# Fitting a helical minibinder to a LysM domain protein

The site on this LysM domain protein from Bacillota poses a problem of mixed chemistry. A helix and a neighbouring strand present hydrophobic side chains among glutamates and exposed backbone groups, so a binder has to cover the greasy surface without stranding the polar atoms around it. All structures and binding outcomes here are computed predictions, with no experimental measurement behind them.

Target sequence: MTNLRFKEYVFRHNPARLKVSRCQKVSRSCCYGVGEHLQLLGNGLTVVEGEGELFGVDALEQFCALQKLAGQGAGLLSGAGLEPMQAVLEEVEMVGVGGQELVEYRVRFVEERKAKGWS

Starting binder, 69 residues: HNNSSEESAELQKEMKELIKQFLKFQKKRRKRRRSGGDDDGDEEEYYKEKQKMLKKMEKLIKKMRKAAQ

Here is the predicted structure of the unmutated complex.
Amino acid sequence: MTNLRFKEYVFRHNPARLKVSRCQKVSRSCCYGVGEHLQLLGNGLTVVEGEGELFGVDALEQFCALQKLAGQGAGLLSGAGLEPMQAVLEEVEMVGVGGQELVEYRVRFVEERKAKGWS
Amino acid sequence: HNNSSEESAELQKEMKELIKQFLKFQKKRRKRRRSGGDDDGDEEEYYKEKQKMLKKMEKLIKKMRKAAQ
Repeated sequence: MTNLRFKEYVFRHNPARLKVSRCQKVSRSCCYGVGEHLQLLGNGLTVVEGEGELFGVDALEQFCALQKLAGQGAGLLSGAGLEPMQAVLEEVEMVGVGGQELVEYRVRFVEERKAKGWS
Repeated sequence: HNNSSEESAELQKEMKELIKQFLKFQKKRRKRRRSGGDDDGDEEEYYKEKQKMLKKMEKLIKKMRKAAQ
């Protein structure tokens, strides 16, 4: 499994939790015989949420570097078993610190999809 | 006249206080967003202040590394 990467930032340890969610639009249609039949009408955006720790003498530097990427434009999110996607790092939070070389964090990535074939 | 050992201890104390302020700062923003509505002007000021604190952290990290050499 490759390490999680966003733009030039590489997580030295993958997040302890990585949750991939999709917000999909669903319509209902009546099916003969069974009732409702769900149909996907379009692609929802992928949201990737991670929780973990940064370790080492430079843990705070790792956090600051990650935080600098928040609120800037989209970039390539890949690794950690994810299909590569263009995403915005929407939010980075410091959850806490433990000892001198540990920073606990949360991240939230949201897919940025340029309208291709949908314009 | 401080030596590098005493300077390093003071820098660690400053970093600890700055981290405490940063955690408190993040917690305040979470409380203000409870209604679900957003004030975009407040969000930009929040982000700007957050970046200011992060720059202070980076500067302090650099000082701590120099003191350890």

The binder lays two helices across the site, the first mainly toward the target's strand and the second along its helix. Each trial mutates the parent, meaning the best design so far, and is judged against it. Mutations always refer to the binder.

## Trial 1: I19Q, I61V, R65I

Binder Ile19 rests on target Leu60 and Val97, Ile61 lies against target Leu60 and Glu61, and Arg65 pairs with that glutamate. With I19Q, I61V and R65I, the predicted association deteriorates sharply, and no reliable bound arrangement emerges. Reduced hydrophobic cover and a lost positive charge are both plausible causes. The parent stays.

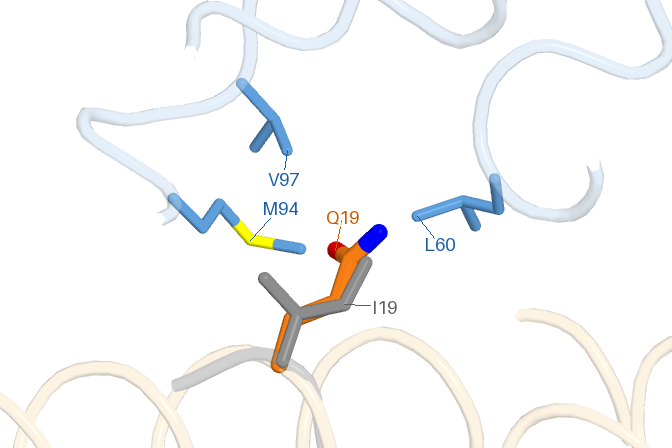
I19Q laid onto the parent's pose, with the old side chain gray, the new one orange, and target Leu60, Met94 and Val97 blue. Dashes in these pictures mark polar contacts in a single prediction; the text counts only contacts that most of the models share.

## Trial 2: G37L, K50M, L54V

Binder Gly37 sits in a loop without a lasting partner. Lys50 hydrogen-bonds to target Gln67 and the Val92 backbone, while Leu54 covers target Phe63 and Gln67. Engineered into the parent, G37L, K50M and L54V tighten predicted binding, and all three carry forward.

Val54 now meets target Cys64, Gln67 and Lys68, Met50 grazes Gln67, and Leu37 stays free. Binder Tyr47 gains a hydrogen bond to the target's Glu90 backbone. A smaller residue at 54 may let the helix settle, and methionine should cost less to desolvate than lysine, but neither effect is isolated.

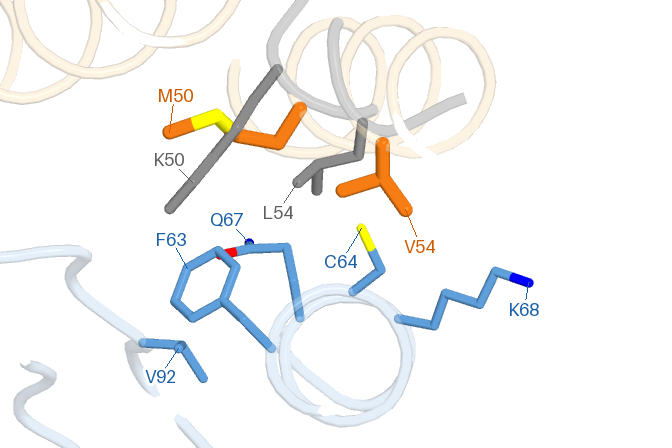
L54V and K50M beside target Phe63, Cys64, Gln67, Lys68 and Val92.

## Trial 3: I19F, Q26H

Ile19 touches target Leu60 and Val97, while Gln26 lies along target Glu93 and Met94, hydrogen-bonding to the latter's backbone. I19F and Q26H are predicted to leave the binder holding the target much less tightly.

Phe19 trades Leu60 for Met94, His26 bonds to the target's Val92 backbone instead, and binder Arg33 approaches the like charge of target Arg108. Either ring may fit poorly against the strand. Neither is kept.

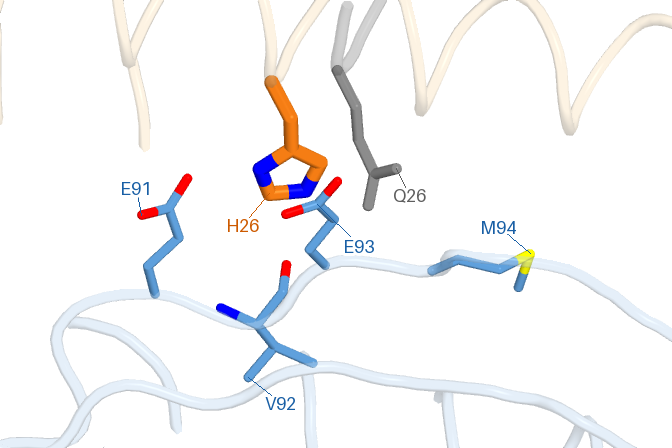
Q26H beside target Glu91, Val92, Glu93 and Met94.

## Trial 4: I19V, R33A

Ile19 spans target Leu60 and Val97, and Arg33 forms a salt bridge with target Glu91. Following I19V and R33A, the target is expected to be bound worse than by the parent, which stays.

Val19 reaches only Val97, and Ala33 has no steady partner. The cost could lie in the shorter hydrophobic reach, the missing ion pair, or both.

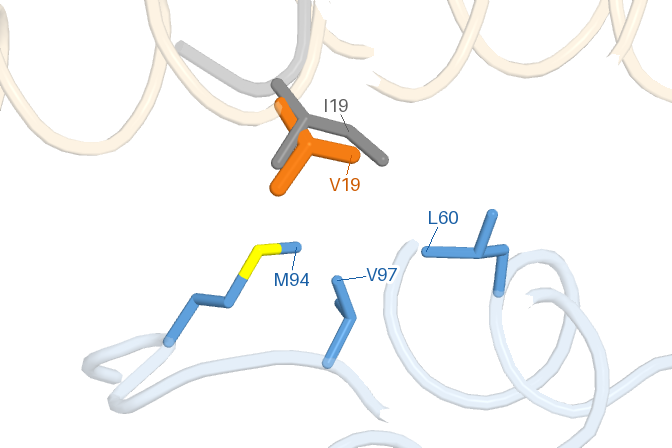
I19V beside target Leu60, Met94 and Val97.

## Trial 5: E58N, I61S, R65Q

Binder Glu58 touches target Cys64 and pairs with Lys68, Ile61 covers target Leu60 and Glu61, and Arg65 pairs with that glutamate. Bearing E58N, I61S and R65Q, the binder is predicted to bind far less strongly and is set aside.

It cannot be placed on the target with confidence. Neutral polar side chains probably replace neither the isoleucine's packing nor the salt bridges flanking it.

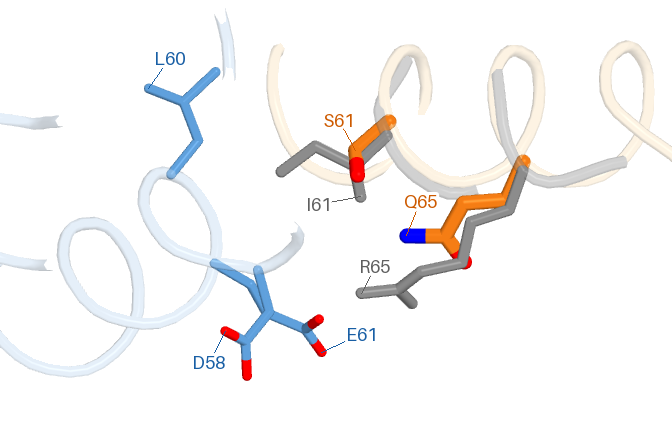
R65Q and I61S laid onto the parent's pose, near target Asp58, Leu60 and Glu61.

## Trial 6: R30K, Y47F

Arg30 pairs with target Glu93. Tyr47 lies on target Ala70 and Gly71 and hydrogen-bonds to the Glu90 backbone. With R30K and Y47F in place, the modelled target is engaged better than by the parent, and both carry forward.

Lys30 keeps the salt bridge, although close to target Arg106. Phe47 retains the loop contact without the hydrogen bond, and binder Gln51 now touches target Lys68. The hydroxyl thus looks dispensable, but the contacts do not clearly explain the gain.

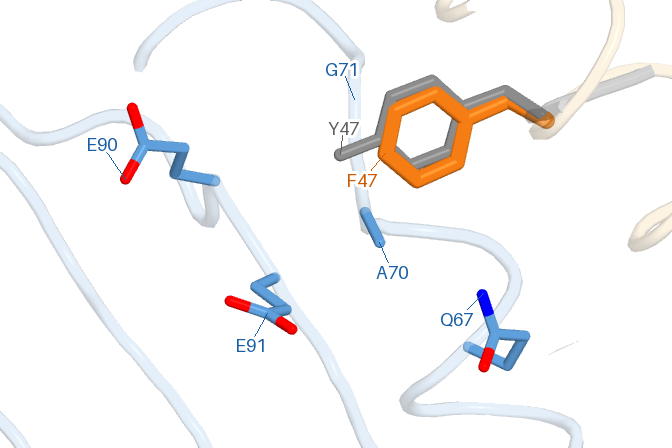
Y47F beside target Gln67, Ala70, Gly71, Glu90 and Glu91.

## Trial 7: E43N, M64Q

Neither Glu43 nor Met64 of the binder has a persistent target contact. With E43N and M64Q, the computed association seems to improve, and this becomes the parent.

Asn43 remains free, while Gln64 hydrogen-bonds to target Gln100, which binder Met15 now also touches. Binder Arg29 loses its salt bridge with target Glu91. An amide plausibly suits this polar edge, though removing a negative charge at 43 could also help against an acidic surface.

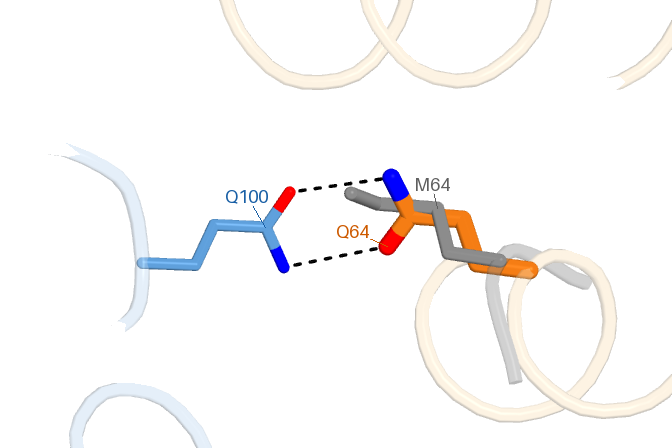
M64Q beside target Gln100.

## Trial 8: Q51N, K55D

Gln51 hydrogen-bonds to the backbone of target Lys68, and Lys55 has no regular partner. Introduced into the parent, Q51N and K55D roughly preserve predicted binding and are not adopted.

The shorter Asn51 only brushes target Gln67 and Lys68, while Asp55 forms a salt bridge with that lysine. One polar interaction may simply compensate for the other.

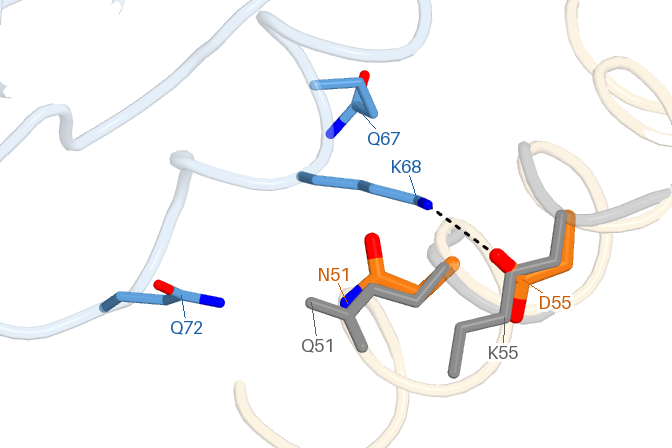
Q51N and K55D beside target Gln67, Lys68 and Gln72.

## Trial 9: S4A, L23M

Ser4 makes no lasting contact, and Leu23 leans on target Met94. S4A and L23M probably leave the modelled binder holding about as tightly, so the parent stays.

Ala4 is free and Met23 touches the same methionine, suggesting that either hydrophobic side chain serves at 23.

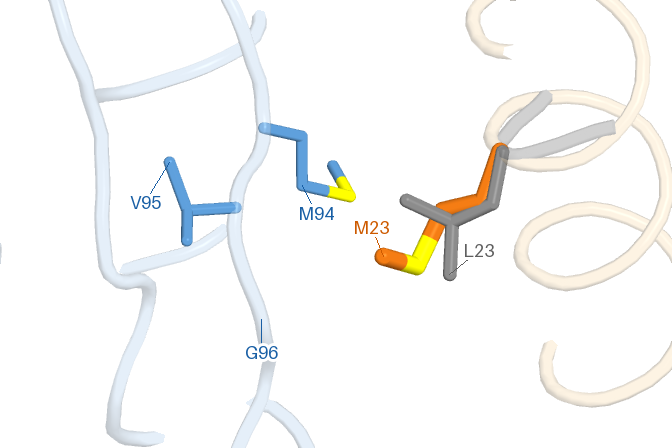
L23M beside target Met94, Val95 and Gly96.

## Trial 10: Q12K, L23M, K55D

Of binder Gln12, Leu23 and Lys55, only the leucine steadily meets the target, at Met94. Following Q12K, L23M and K55D, the target is expected to be bound about as well as by the parent, which is retained.

Met23 preserves that contact and Lys12 finds none. Asp55 merely skims target Lys68, so its earlier salt bridge appears to depend on context.

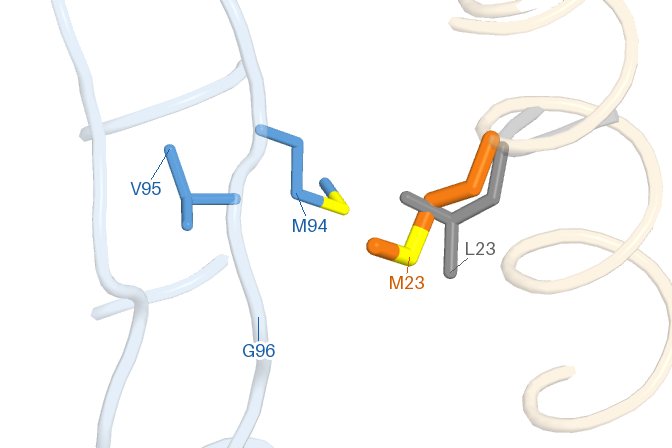
L23M with target Met94, Val95 and Gly96.

## Trial 11: K13A, L23M

Lys13 lies outside the interface, while Leu23 contacts target Met94. Bearing K13A and L23M, the binder has essentially unchanged predicted affinity, and neither mutation is kept.

Met23 again takes over the leucine's contact. Ala13 finds no partner, consistent with this position contributing little.

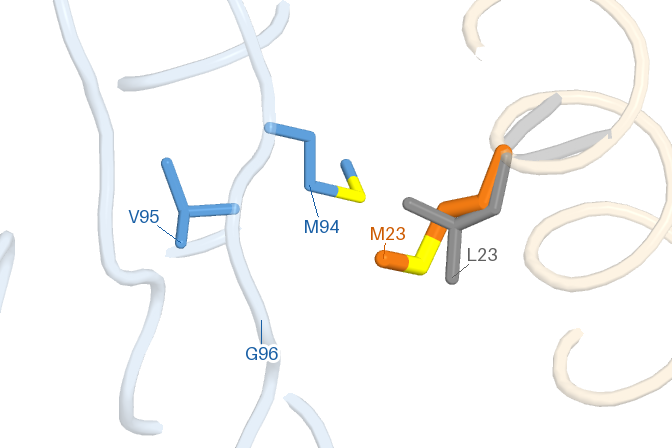
L23M facing target Met94, Val95 and Gly96.

## Trial 12: S5A, R65K

Ser5 has no stable contact, and Arg65 pairs with target Glu61. With S5A and R65K in place, the target is predicted to be engaged about as well as by the parent, which stays.

Ala5 is free and Lys65 maintains the salt bridge. Positive charge seems to matter more here than arginine's particular geometry.

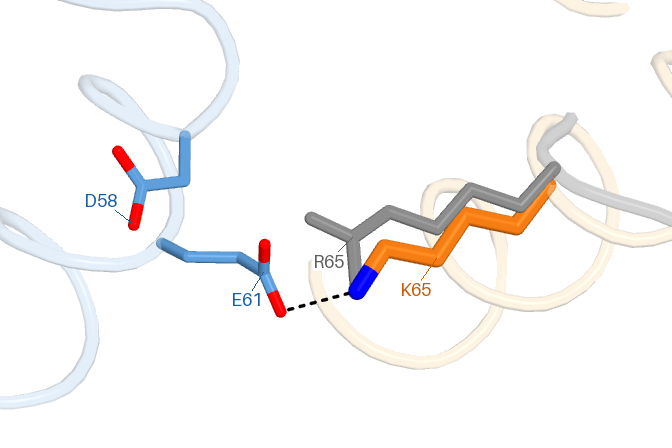
R65K beside target Asp58 and Glu61.

## Trial 13: Q26E, K30H, F47L

Gln26 sits against target Glu93 and Met94, Lys30 pairs with that glutamate, and Phe47 covers target Ala70 and Gly71. With Q26E, K30H and F47L, the computed association deteriorates greatly, and the variant is dropped.

Glu26 keeps the hydrogen bond to the Met94 backbone, but His30 loses the salt bridge and Leu47 scarcely reaches the loop. Placing an acid beside Glu93 while removing its countercharge is probably costly, and poorer loop packing may add to it.

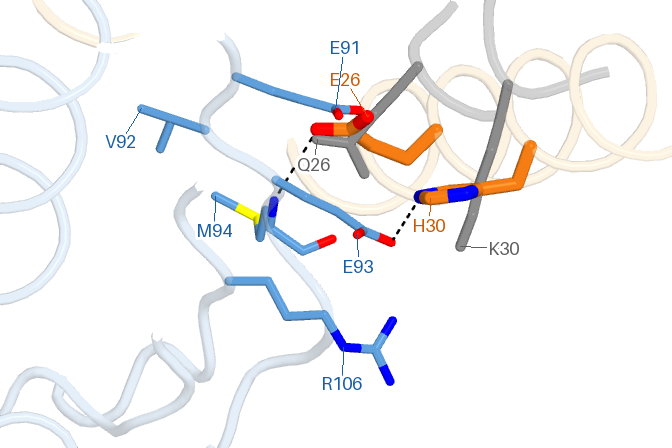
Q26E and K30H beside target Glu91, Val92, Glu93, Met94 and Arg106.

## Trial 14: K16R, L23M, R29H

Lys16 has no steady partner, Leu23 touches target Met94, and Arg29 grazes target Glu91. Built into the parent, K16R, L23M and R29H leave predicted binding about level and are not retained.

Met23 holds its contact, Arg16 and His29 are free, and binder Arg33 gains a salt bridge with target Glu90. These peripheral charge contacts appear to rearrange with little net effect.

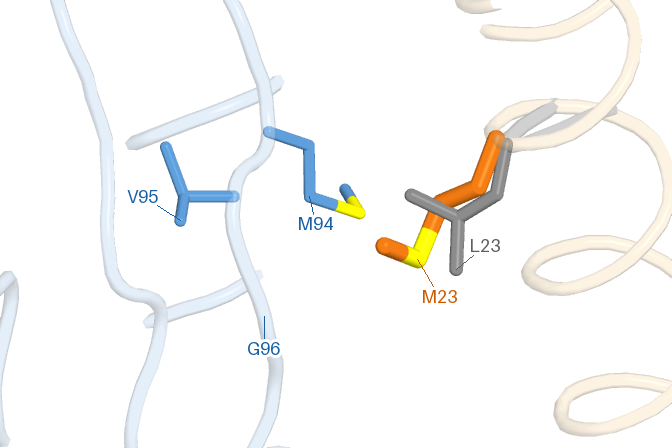
L23M near target Met94, Val95 and Gly96.

## Trial 15: R33K, M50K

Arg33 lightly touches target Glu90 and Glu91, and Met50 rests on target Gln67. R33K and M50K are predicted to leave the binder holding far less tightly, so the parent stays.

The binder adopts a different pose. Lys33 is free, while Lys50 pairs with target Glu61, bonds to the Val57 backbone and touches Leu60 and Gln100. These new contacts may reflect displacement from a better arrangement, with lysine less comfortable than methionine beside Gln67, though R33K could contribute.

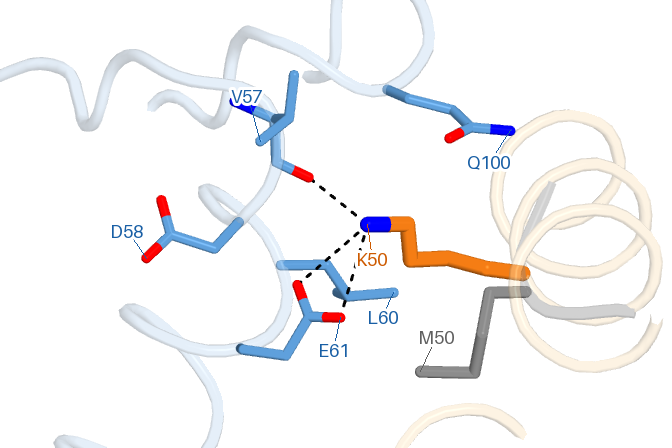
M50K with the parent laid onto the new pose, near target Val57, Asp58, Leu60, Glu61 and Gln100.

## Trial 16: Q26H, Q64E

Binder Gln26 and Gln64 hydrogen-bond to the target's Met94 backbone and Gln100, respectively. Following Q26H and Q64E, the target is expected to be bound much worse than by the parent, and both are discarded.

His26 bonds to target Glu91 and leaves Met94, Glu64 hardly reaches Gln100, and binder Phe22 loses target Gln67. Giving up both amide interactions is a likely cause.

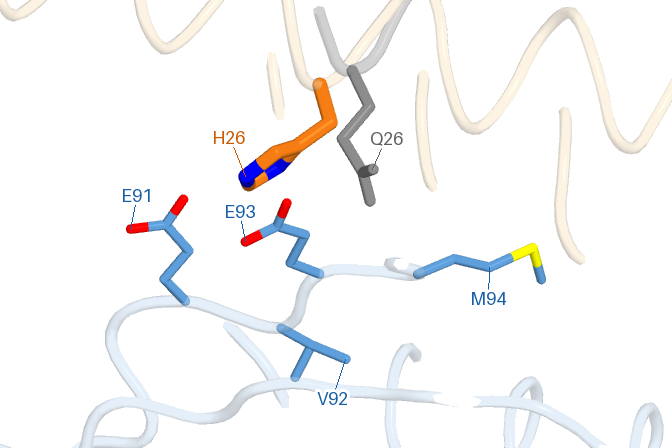
Q26H with target Glu91, Val92, Glu93 and Met94.

## Trial 17: I61H, R65H

Ile61 lies over target Leu60 and Glu61, and Arg65 pairs with the glutamate. Bearing I61H and R65H, the binder is predicted to bind far more weakly, and the parent stands.

His61 hydrogen-bonds to Glu61 but abandons Leu60, His65 has no lasting contact, and binder Phe22 loses target Gln67. Histidine, polar and mostly uncharged, probably imitates neither an aliphatic side chain nor a cation well.

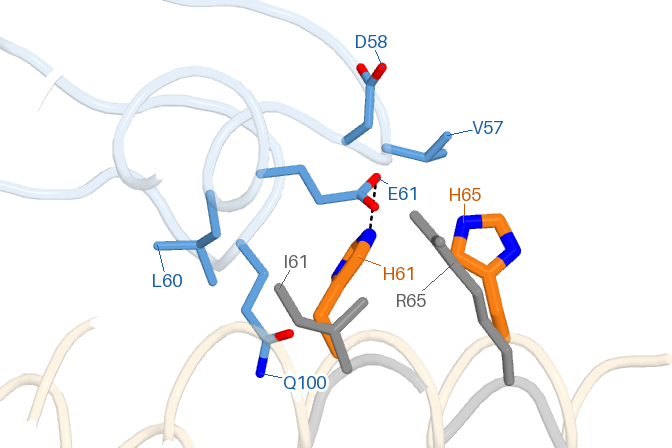
I61H and R65H beside target Val57, Asp58, Leu60, Glu61 and Gln100.

## Trial 18: Q26H, Q64M

Gln26 bonds to the target's Met94 backbone, and Gln64 to target Gln100. With Q26H and Q64M in place, the modelled target is engaged far worse than by the parent, which stays.

His26 bonds to the backbones of target Val92 and Met94, and other contacts appear, including binder Gln12 with target Gln100. However, Met64 only brushes Gln100, and binder Phe22 loses target Gln67. The contacts hardly explain so large a drop. Every Q26H variant fares badly, which implicates histidine, although it never appears alone.

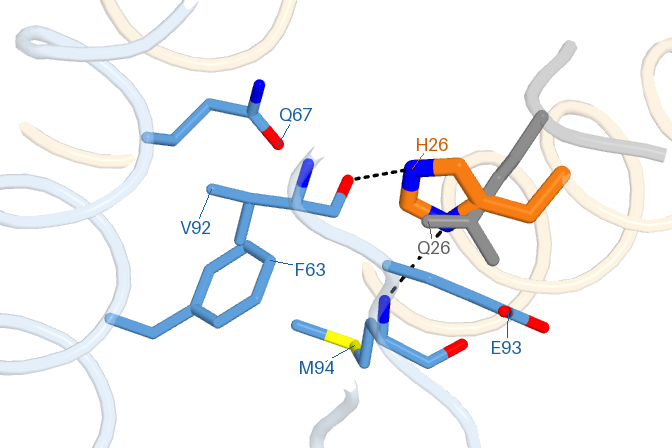
Q26H beside target Phe63, Gln67, Val92, Glu93 and Met94.

## Trial 19: R29D, I61V

Arg29 skims target Glu91, and Ile61 covers target Leu60 and Glu61. With R29D and I61V, the predicted association seems to deteriorate, and neither carries forward.

Val61 keeps both partners and Asp29 has none. Binder Phe22 and Met50 lose target Gln67, while Ile19 gains target Leu60. The smaller valine may shift the helices, or the aspartate may be unwelcome near the acidic strand.

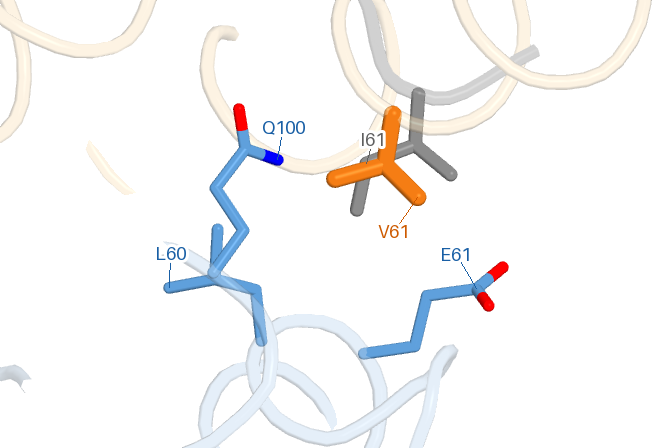
I61V beside target Leu60, Glu61 and Gln100.

## What the target asks of a binder

The best design comes from trial 7 and carries G37L, K50M, L54V, R30K, Y47F, E43N and M64Q. It is predicted to bind far better than the start, with a confidently modelled interface.

Final binder: HNNSSEESAELQKEMKELIKQFLKFQKKRKKRRRSGLDDDGDNEEYFKEMQKMVKKMEKLIKKQRKAAQ

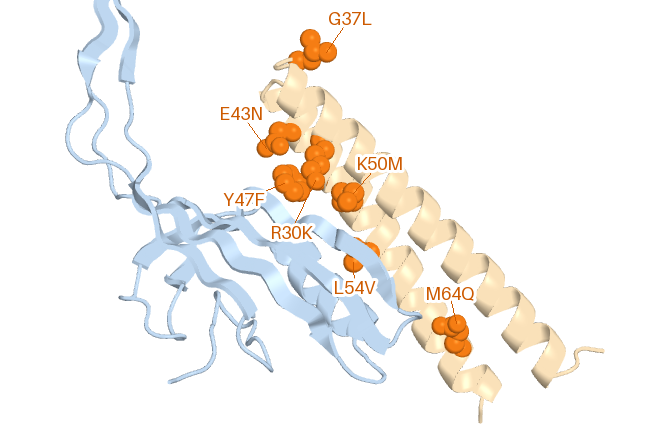
The whole final complex, with the target pale blue, the binder pale orange, and side chains that differ from the start as orange spheres.

The predictions favor a hydrophobic centre. Binder Met15, Ile19, Phe22 and Leu23 cover target Leu60, Phe63, Met94 and Val97, with methionine equally acceptable at 23. Binder Met50, Val54, Met57 and Ile61 follow the target helix, and Phe47 lies on the adjoining loop. Positions 15, 22 and 57 are never varied, so their roles rest on contacts alone.

Around that centre, they favor matched polar partners: glutamine at 26 for the target's Met94 backbone, glutamine at 64 for target Gln100, lysine at 30 for target Glu93, glutamate at 58 for target Lys68, and arginine or lysine at 65 for target Glu61.

They disfavor replacing the isoleucines at 19 and 61, putting histidine or glutamate at 26, returning lysine to 50, and stripping the charges from 30, 58 and 65. Because the mutations come in groups, each preference is an inference. Together they point to close hydrophobic packing in the middle, with amides and complementary charges at the rim.